Antibody design against ribonuclease P protein component 1

The target is ribonuclease P protein component 1 from Sulfolobaceae: MIDLIGSKIKVLGHSDPSLIGREGIILFETKKTFLIQTQNKIIRVLKSNGIFEIYSENRKVILPGSKLVGRIEKRWL

The starting antibody Fv, numbered sequentially along each chain, is: VH: QVQLVQSGAEVKKPGASVKVSCKASGYTFTAYLINWVRQAPGQGLEWMGWINPRYGTTNYAQKVQGRVTMTADTSTSTAYMDLRSLRSDDTAVYYCARTEFSEKDDGIAITDVWGQGTTVTVSS VL: DIVMTQTPLSLSVTPGQPASISCKSSQSLQDNLGYNLLYWYLQKPGQPPQLLIYENSYRASGVPDRFSGSGSGTDFTLKISRVEAEDVGIYYCMQSEEMPYTFGQGTKVEIK

This is the structural model for those sequences.
Amino acid sequence: MIDLIGSKIKVLGHSDPSLIGREGIILFETKKTFLIQTQNKIIRVLKSNGIFEIYSENRKVILPGSKLVGRIEKRWL
Amino acid sequence: QVQLVQSGAEVKKPGASVKVSCKASGYTFTAYLINWVRQAPGQGLEWMGWINPRYGTTNYAQKVQGRVTMTADTSTSTAYMDLRSLRSDDTAVYYCARTEFSEKDDGIAITDVWGQGTTVTVSS
Amino acid sequence: DIVMTQTPLSLSVTPGQPASISCKSSQSLQDNLGYNLLYWYLQKPGQPPQLLIYENSYRASGVPDRFSGSGSGTDFTLKISRVEAEDVGIYYCMQSEEMPYTFGQGTKVEIK
């Protein structure tokens, strides 16, 4: 079980092109979204429509957002 | 039942510090942000910053950056706002307020629970 | 910082009549999902602010349907279809599109 809240995240690809390249800290998540804190905004990013680079415990993981849908207690990575 | 209860009124001299507490009950303290908002007498509302109690991470308004420290004690479900180098224009009512990110609305922010306010008077 | 400008700053209303409060932002409050990150609060005398409208469109729990938010982008309006005595207080708009979060200067609503 991996707690993604507090991890660094970068949007590598997304159906919303304005989100590509955005990065920040995962502040919160819902089943369908990441709430990502950037320097001065909290942005809401749909998980299923993207590919994400996530840094946790000195590890970099690249995952499609379809694998990240759902709350942390119900996910297997 | 969800409740934020703040510490009592404070009277301080210029140059002193004040630490206001905000005790949460009725919800999972680490799952929500705590905002601090102040209101000078007869004036509007001014956001000072927020803390994420889960990690202790903060975001401060630039106007108070360098003078404010926001902390949280997860063992007591209490947030604190410490304002240093007080000036007379820091005289205000200080509120804490909880932000929920609604699951059913894909993380829509809702700040609907406020503390009762703490009056801080800075006078010589 | 996003500047929030409310008009009018004071409003005297006959009971049962409509009221309308304007809030204009110095830049768009629309986020990447198309939501307008604009909020309305009422502060009754001697009380903390209470949330009326969140993200321009949604009434907070327990808020009567005579309150509604409209507008988008930079121009927003709070409407009260029939003002009642309990609606007296100061109304604030607030934006959460970018930090620092900022409030309008407030609109005092009174019954005449």

Every structure and effect on binding here comes from a computer model's assessment of the interface, not from measurement.

The first candidate combines heavy N52H, heavy G107P and light M99S, and it is predicted to bind more weakly than the start. The proline in CDR-H3 settles against target F28, T30, T33 and L35, which glycine at most brushed, and the histidine adds a hydrogen bond to the backbone of target L27. But the short serine cannot reach target K41 as methionine did, and heavy E103 loses target T30 and K31. The starting design remains the running best.

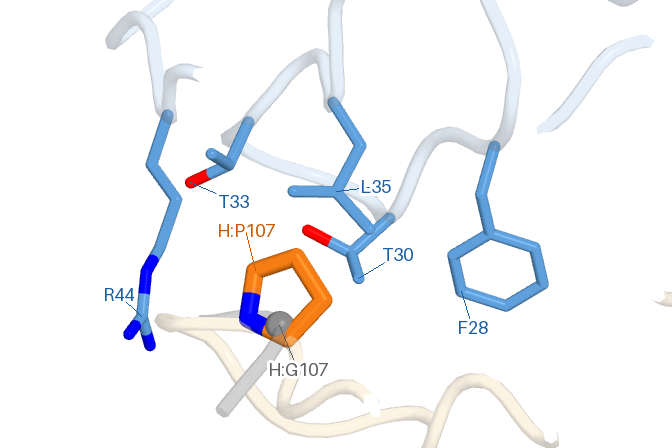
Heavy G107P near target F28, T30, T33, L35 and R44, with the old side chain gray, the new one orange and target residues blue. Here and below, any dashes link polar atoms that lie close in one sampled model; the text counts only contacts that most of the models share.

Next come heavy R54K and T57L in CDR-H2, which leave predicted binding about the same. Lysine preserves the salt bridge to target D3 but gives up arginine's packing on target I5. Leucine reaches target L27, where threonine had no steady contact. These changes may offset each other, and neither is kept.

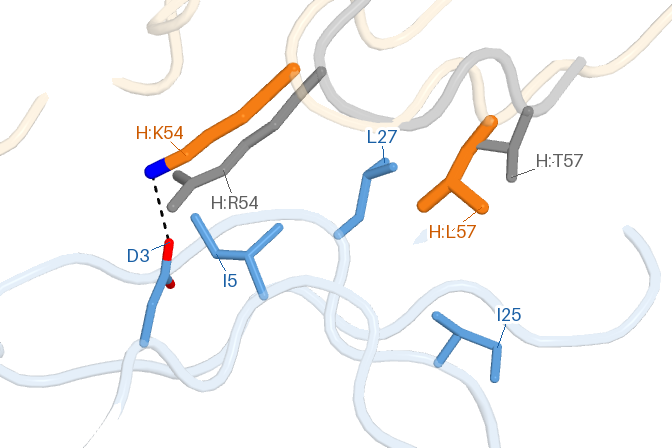
Heavy R54K and T57L with target D3, I5, I25 and L27.

With heavy Y55I, F101Y and G107H, the prediction is essentially unchanged. Isoleucine covers target I5 and G6 as tyrosine did, though it cannot hydrogen-bond to the I5 backbone. The ring at heavy 101 stays on target F28 and trades L27 and L35 for T30, while the histidine only grazes target R44. We stay with the start.

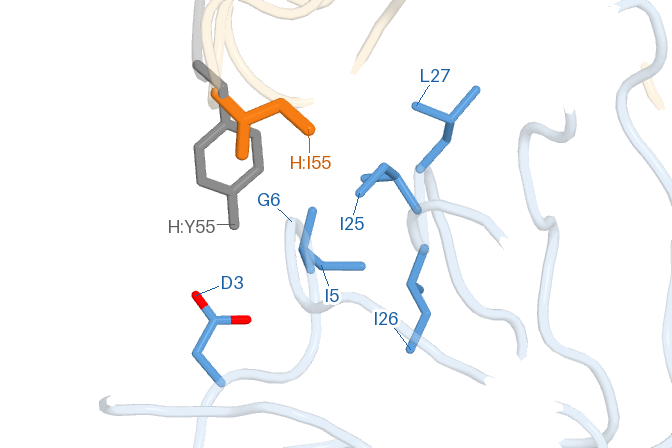
Heavy Y55I with target I5, G6 and nearby residues.

Heavy D105A with light Y101V gives a predicted loss. The original residues only skim target R44 and I42, respectively, and their replacements make no steady contact. The damage may be indirect, because light Y35 stops packing on target R44 and light E55 loses its salt bridge to it. A residue can apparently support an interface it hardly touches.

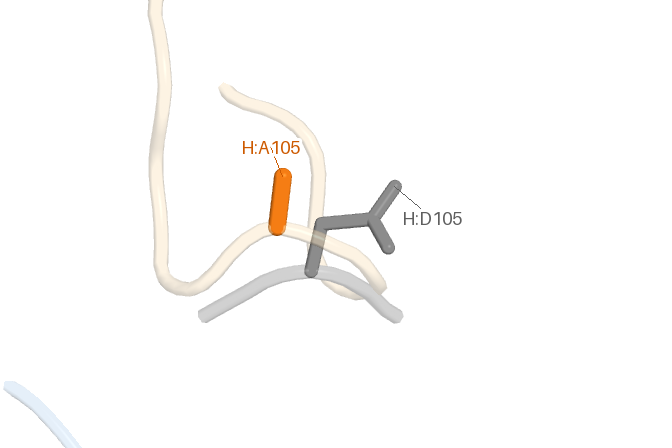
Heavy D105A, with no target residue close enough to be drawn.

Now take heavy Y32D, light D31N and light N32I, a candidate predicted to bind far worse. In CDR-L1, neutralizing D31 removes a salt bridge to target R44. Isoleucine loses the asparagine's packing on target L19 and, having no polar group, its hydrogen bond to the R44 backbone. Heavy 32 has no steady contact before or after, so contacts cannot tell us what the new charge there does.

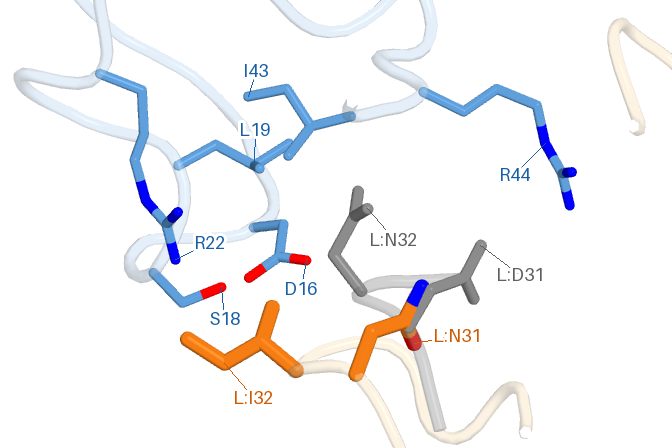
Light N32I and D31N with target D16, S18, L19 and R44.

Pairing heavy F101E with light L33V produces a large predicted loss. The phenylalanine lay on target L27, F28 and L35, and the leucine on target R44 and L46. This candidate cannot be placed on the target with confidence, so we have no new contacts to read. A carboxylate is plausibly a poor match for that hydrophobic patch, though the shorter valine may contribute.

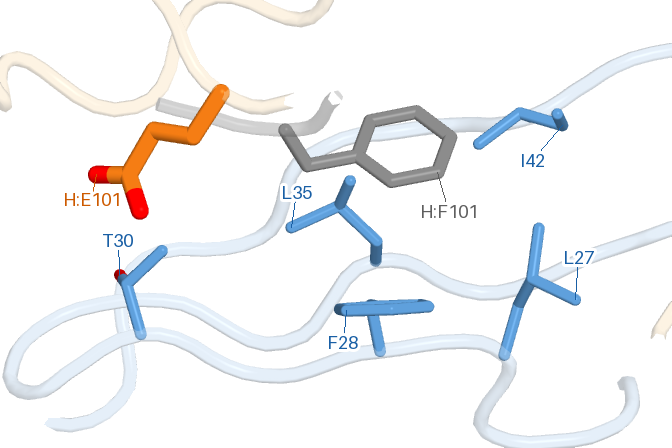
Heavy F101E, laid onto the earlier design's pose, with target L27, F28 and L35.

The candidate carrying heavy Y32H, heavy E103D and light N32H is predicted to bind more tightly. The aspartate forms a salt bridge with target R71, where glutamate had touched target T30 and K31. Light H32 retains the contact with target L19 and the hydrogen bond to the R44 backbone, and adds packing on R44. The backbone of heavy D105 and G107 also bonds to that arginine, while heavy H32 makes no steady contact. We cannot divide the credit, and all three mutations enter the new running best.

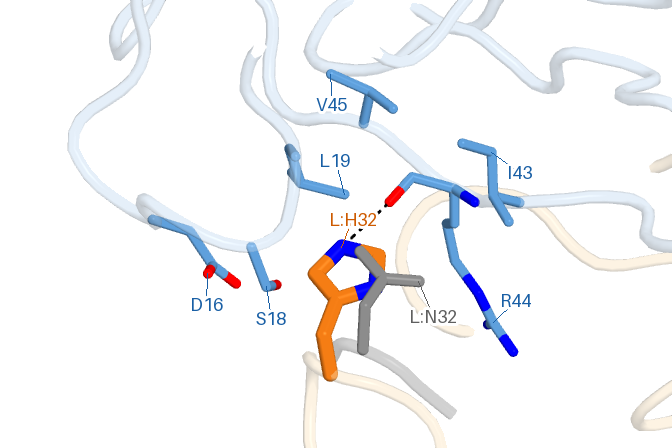
Light N32H with target D16, S18, L19 and R44.

On this background, heavy Y55I and F101Y bring a predicted gain. Isoleucine again packs on target I5 and G6 without the old hydrogen bond. Tyrosine leaves target L27 but holds F28 and L35, and heavy L33 and W50 gain packing on target F28 and I42, respectively. A better hydrophobic fit may outweigh the hydrogen bonds lost from the CDR-H3 backbone. The pair made no predicted difference alongside heavy G107H on the starting design, so context seems to matter. Both mutations join the running best.

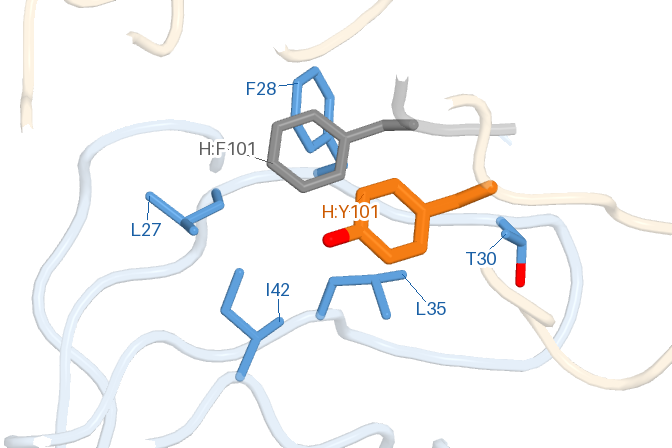
Heavy F101Y with target L27, F28, T30, L35 and I42.

Heavy A31G, heavy D103N and light L33R together make little predicted difference. Heavy 31 only skims target F28 either way. Asparagine keeps the hydrogen bond to the target K31 backbone but cannot form the R71 salt bridge. The new arginine exchanges leucine's packing on target R44 and L46 for a like charge beside R44, and light D31 loses its salt bridge. The contacts do not explain why this is tolerated, and the running best stands.

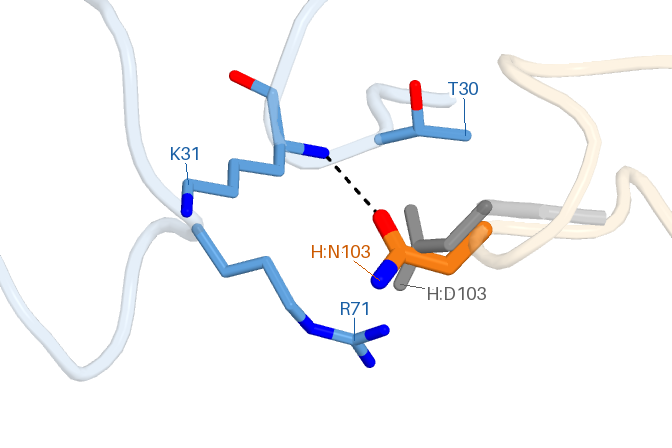
Heavy D103N with target T30, K31 and R71.

Heavy G107P and light M99S return, this time without the mutation at heavy 52, and the candidate is predicted to bind worse. Proline packs on target T33 and makes a backbone hydrogen bond to target R44. Serine keeps the backbone pairing with target N40, but it and light E98 both lose target K41, as they did before. Lost packing on that lysine is a plausible cost, although proline may also stiffen its loop unhelpfully.

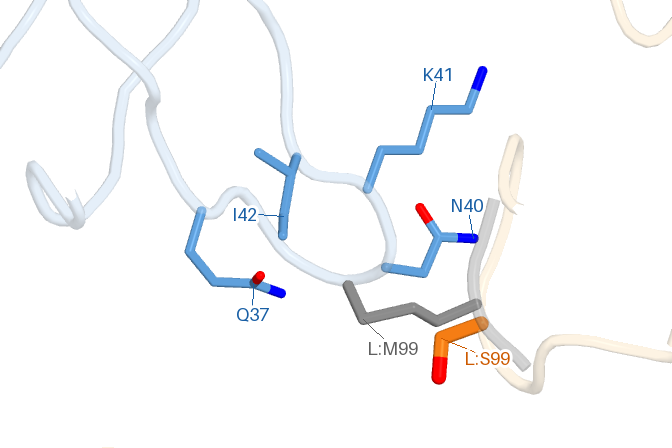
Light M99S with target Q37, N40, K41 and I42.

For heavy L33V, N52R and N59D, predicted binding is much weaker. Valine falls short of target F28, which leucine reached. Arginine gives up the asparagine's packing on F28 and its hydrogen bond to the target L27 backbone, and heavy W50 comes off target L27 and Q37. Both the arginine and the aspartate hydrogen-bond to Q37, which seems poor compensation for the lost packing.

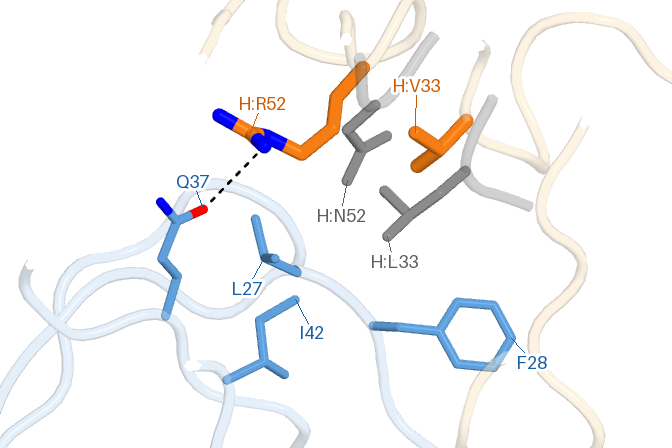
Heavy N52R and L33V with target L27, F28, Q37 and I42.

Changing the leucine at 33 in each chain, with heavy L33Y and light L33P, leads to a large predicted loss. Despite its size, tyrosine only brushes target F28, where leucine packed. Proline loses target R44 and L46, and light D31 loses its salt bridge to R44. Similar light-chain losses were tolerated with light L33R, so suspicion falls on the tyrosine or on proline's effect on loop shape.

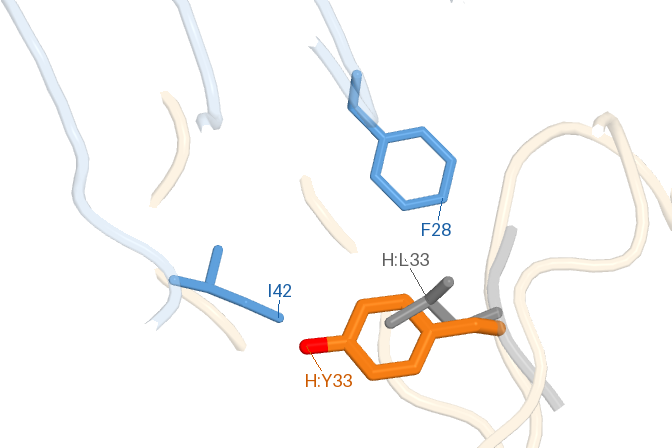
Heavy L33Y with target F28 and I42.

A candidate with heavy L33R, Y101H and D103N is predicted to bind far more weakly. Arginine still packs on target F28, but brings a charge to a hydrophobic spot. Histidine also keeps F28, while losing tyrosine's contact with target L35. Asparagine leaves target T30 and K31 and replaces the R71 salt bridge with hydrogen bonds. Since heavy D103N was tolerated earlier, the more polar residues around F28 are the likelier cause.

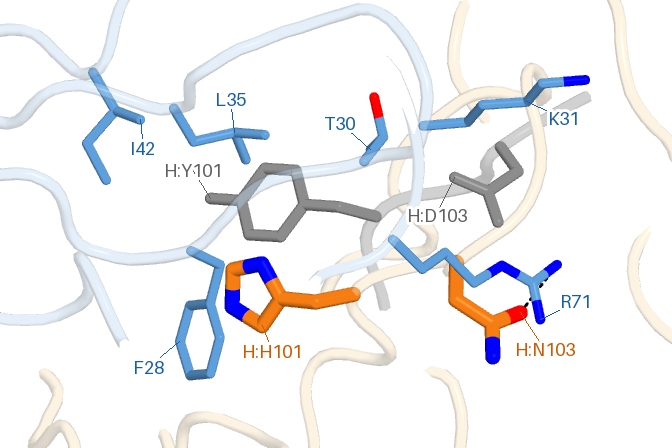
Heavy Y101H and D103N with target F28, K31, L35 and R71.

Within CDR-H3, heavy D103N, D106G and G107N add up to a predicted loss. Here the asparagine at 103 holds none of the aspartate's contacts with target T30, K31 and R71. Heavy 106 and 107 only skim the target before and after. Shifting the glycine and removing two negative charges may reshape the loop and weaken its attraction to this basic surface.

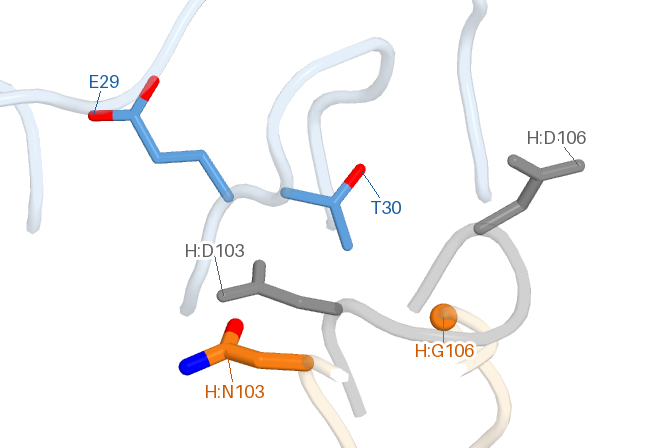
Heavy D103N and D106G with target E29 and T30, the old binder laid onto the new pose.

With heavy H32L and I108W, the antibody is predicted to bind much worse. Heavy 32 grazes target F28 in both forms. Tryptophan packs on target F28 and L35, where isoleucine had only skimmed R44. But heavy Y101 loses those same residues, and heavy N52 loses F28, so the bulky ring appears to displace existing contacts.

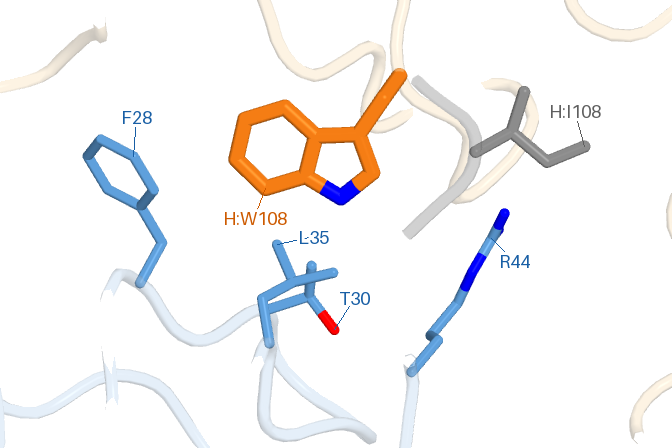
Heavy I108W with target F28, T30, L35 and R44.

Light D31V and E98T leave predicted binding roughly level, and neither is kept. Valine loses the salt bridge to target R44, and threonine keeps target N40 but not K41. Light H32 shifts from target L19 and R44 toward D16 and S18, while light E97 gains packing on K41. That salt bridge therefore looks dispensable here, and its loss alone probably does not explain the earlier result with light D31N.

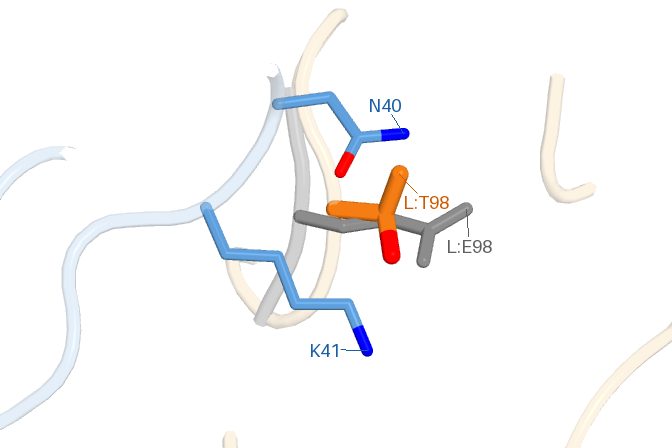
Light E98T with target N40 and K41.

The best design overall carries heavy Y32H, Y55I, F101Y and E103D, plus light N32H. It is predicted to bind better than the start, with moderate confidence in the modelled interface.

Its sequence is: VH: QVQLVQSGAEVKKPGASVKVSCKASGYTFTAHLINWVRQAPGQGLEWMGWINPRIGTTNYAQKVQGRVTMTADTSTSTAYMDLRSLRSDDTAVYYCARTEYSDKDDGIAITDVWGQGTTVTVSS VL: DIVMTQTPLSLSVTPGQPASISCKSSQSLQDHLGYNLLYWYLQKPGQPPQLLIYENSYRASGVPDRFSGSGSGTDFTLKISRVEAEDVGIYYCMQSEEMPYTFGQGTKVEIK

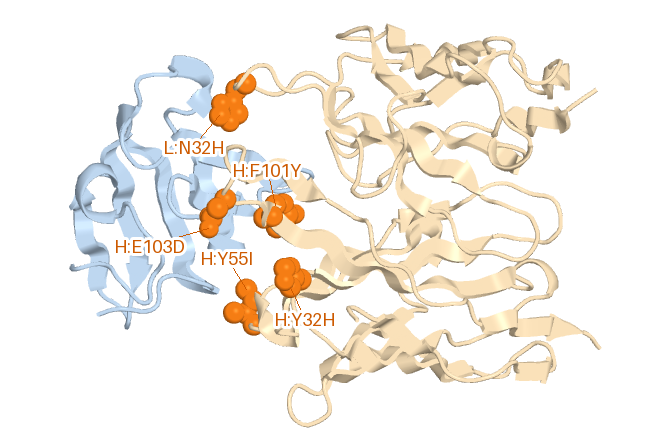
The final complex, target pale blue and binder pale orange, with side chains that differ from the start as orange spheres.

So what does this target want? The predictions favor close, uncharged packing on target L27, F28, L35 and I42, supplied by leucine at heavy 33, tryptophan at heavy 50 and tyrosine or phenylalanine at heavy 101, with a compact asparagine at heavy 52. Beside these, isoleucine at heavy 55 covers target I5 and G6, and a positive side chain at heavy 54 meets target D3.

Around the basic residues, they favor acidic partners: heavy D103 for target R71, light E55 for R44 and light E97 for K41. The salt bridges from heavy D103 and light D31 can each be lost in some settings. Histidine at light 32 offers both packing and hydrogen bonding near target L19 and R44, and methionine at light 99 reaches K41.

The predictions argue against charge or extra bulk beside target F28, replacing heavy L33, proline at heavy 107 combined with serine at light 99, and stripping acidic residues from the middle of CDR-H3. Because the mutations were tried in groups, these preferences are inferences from combinations.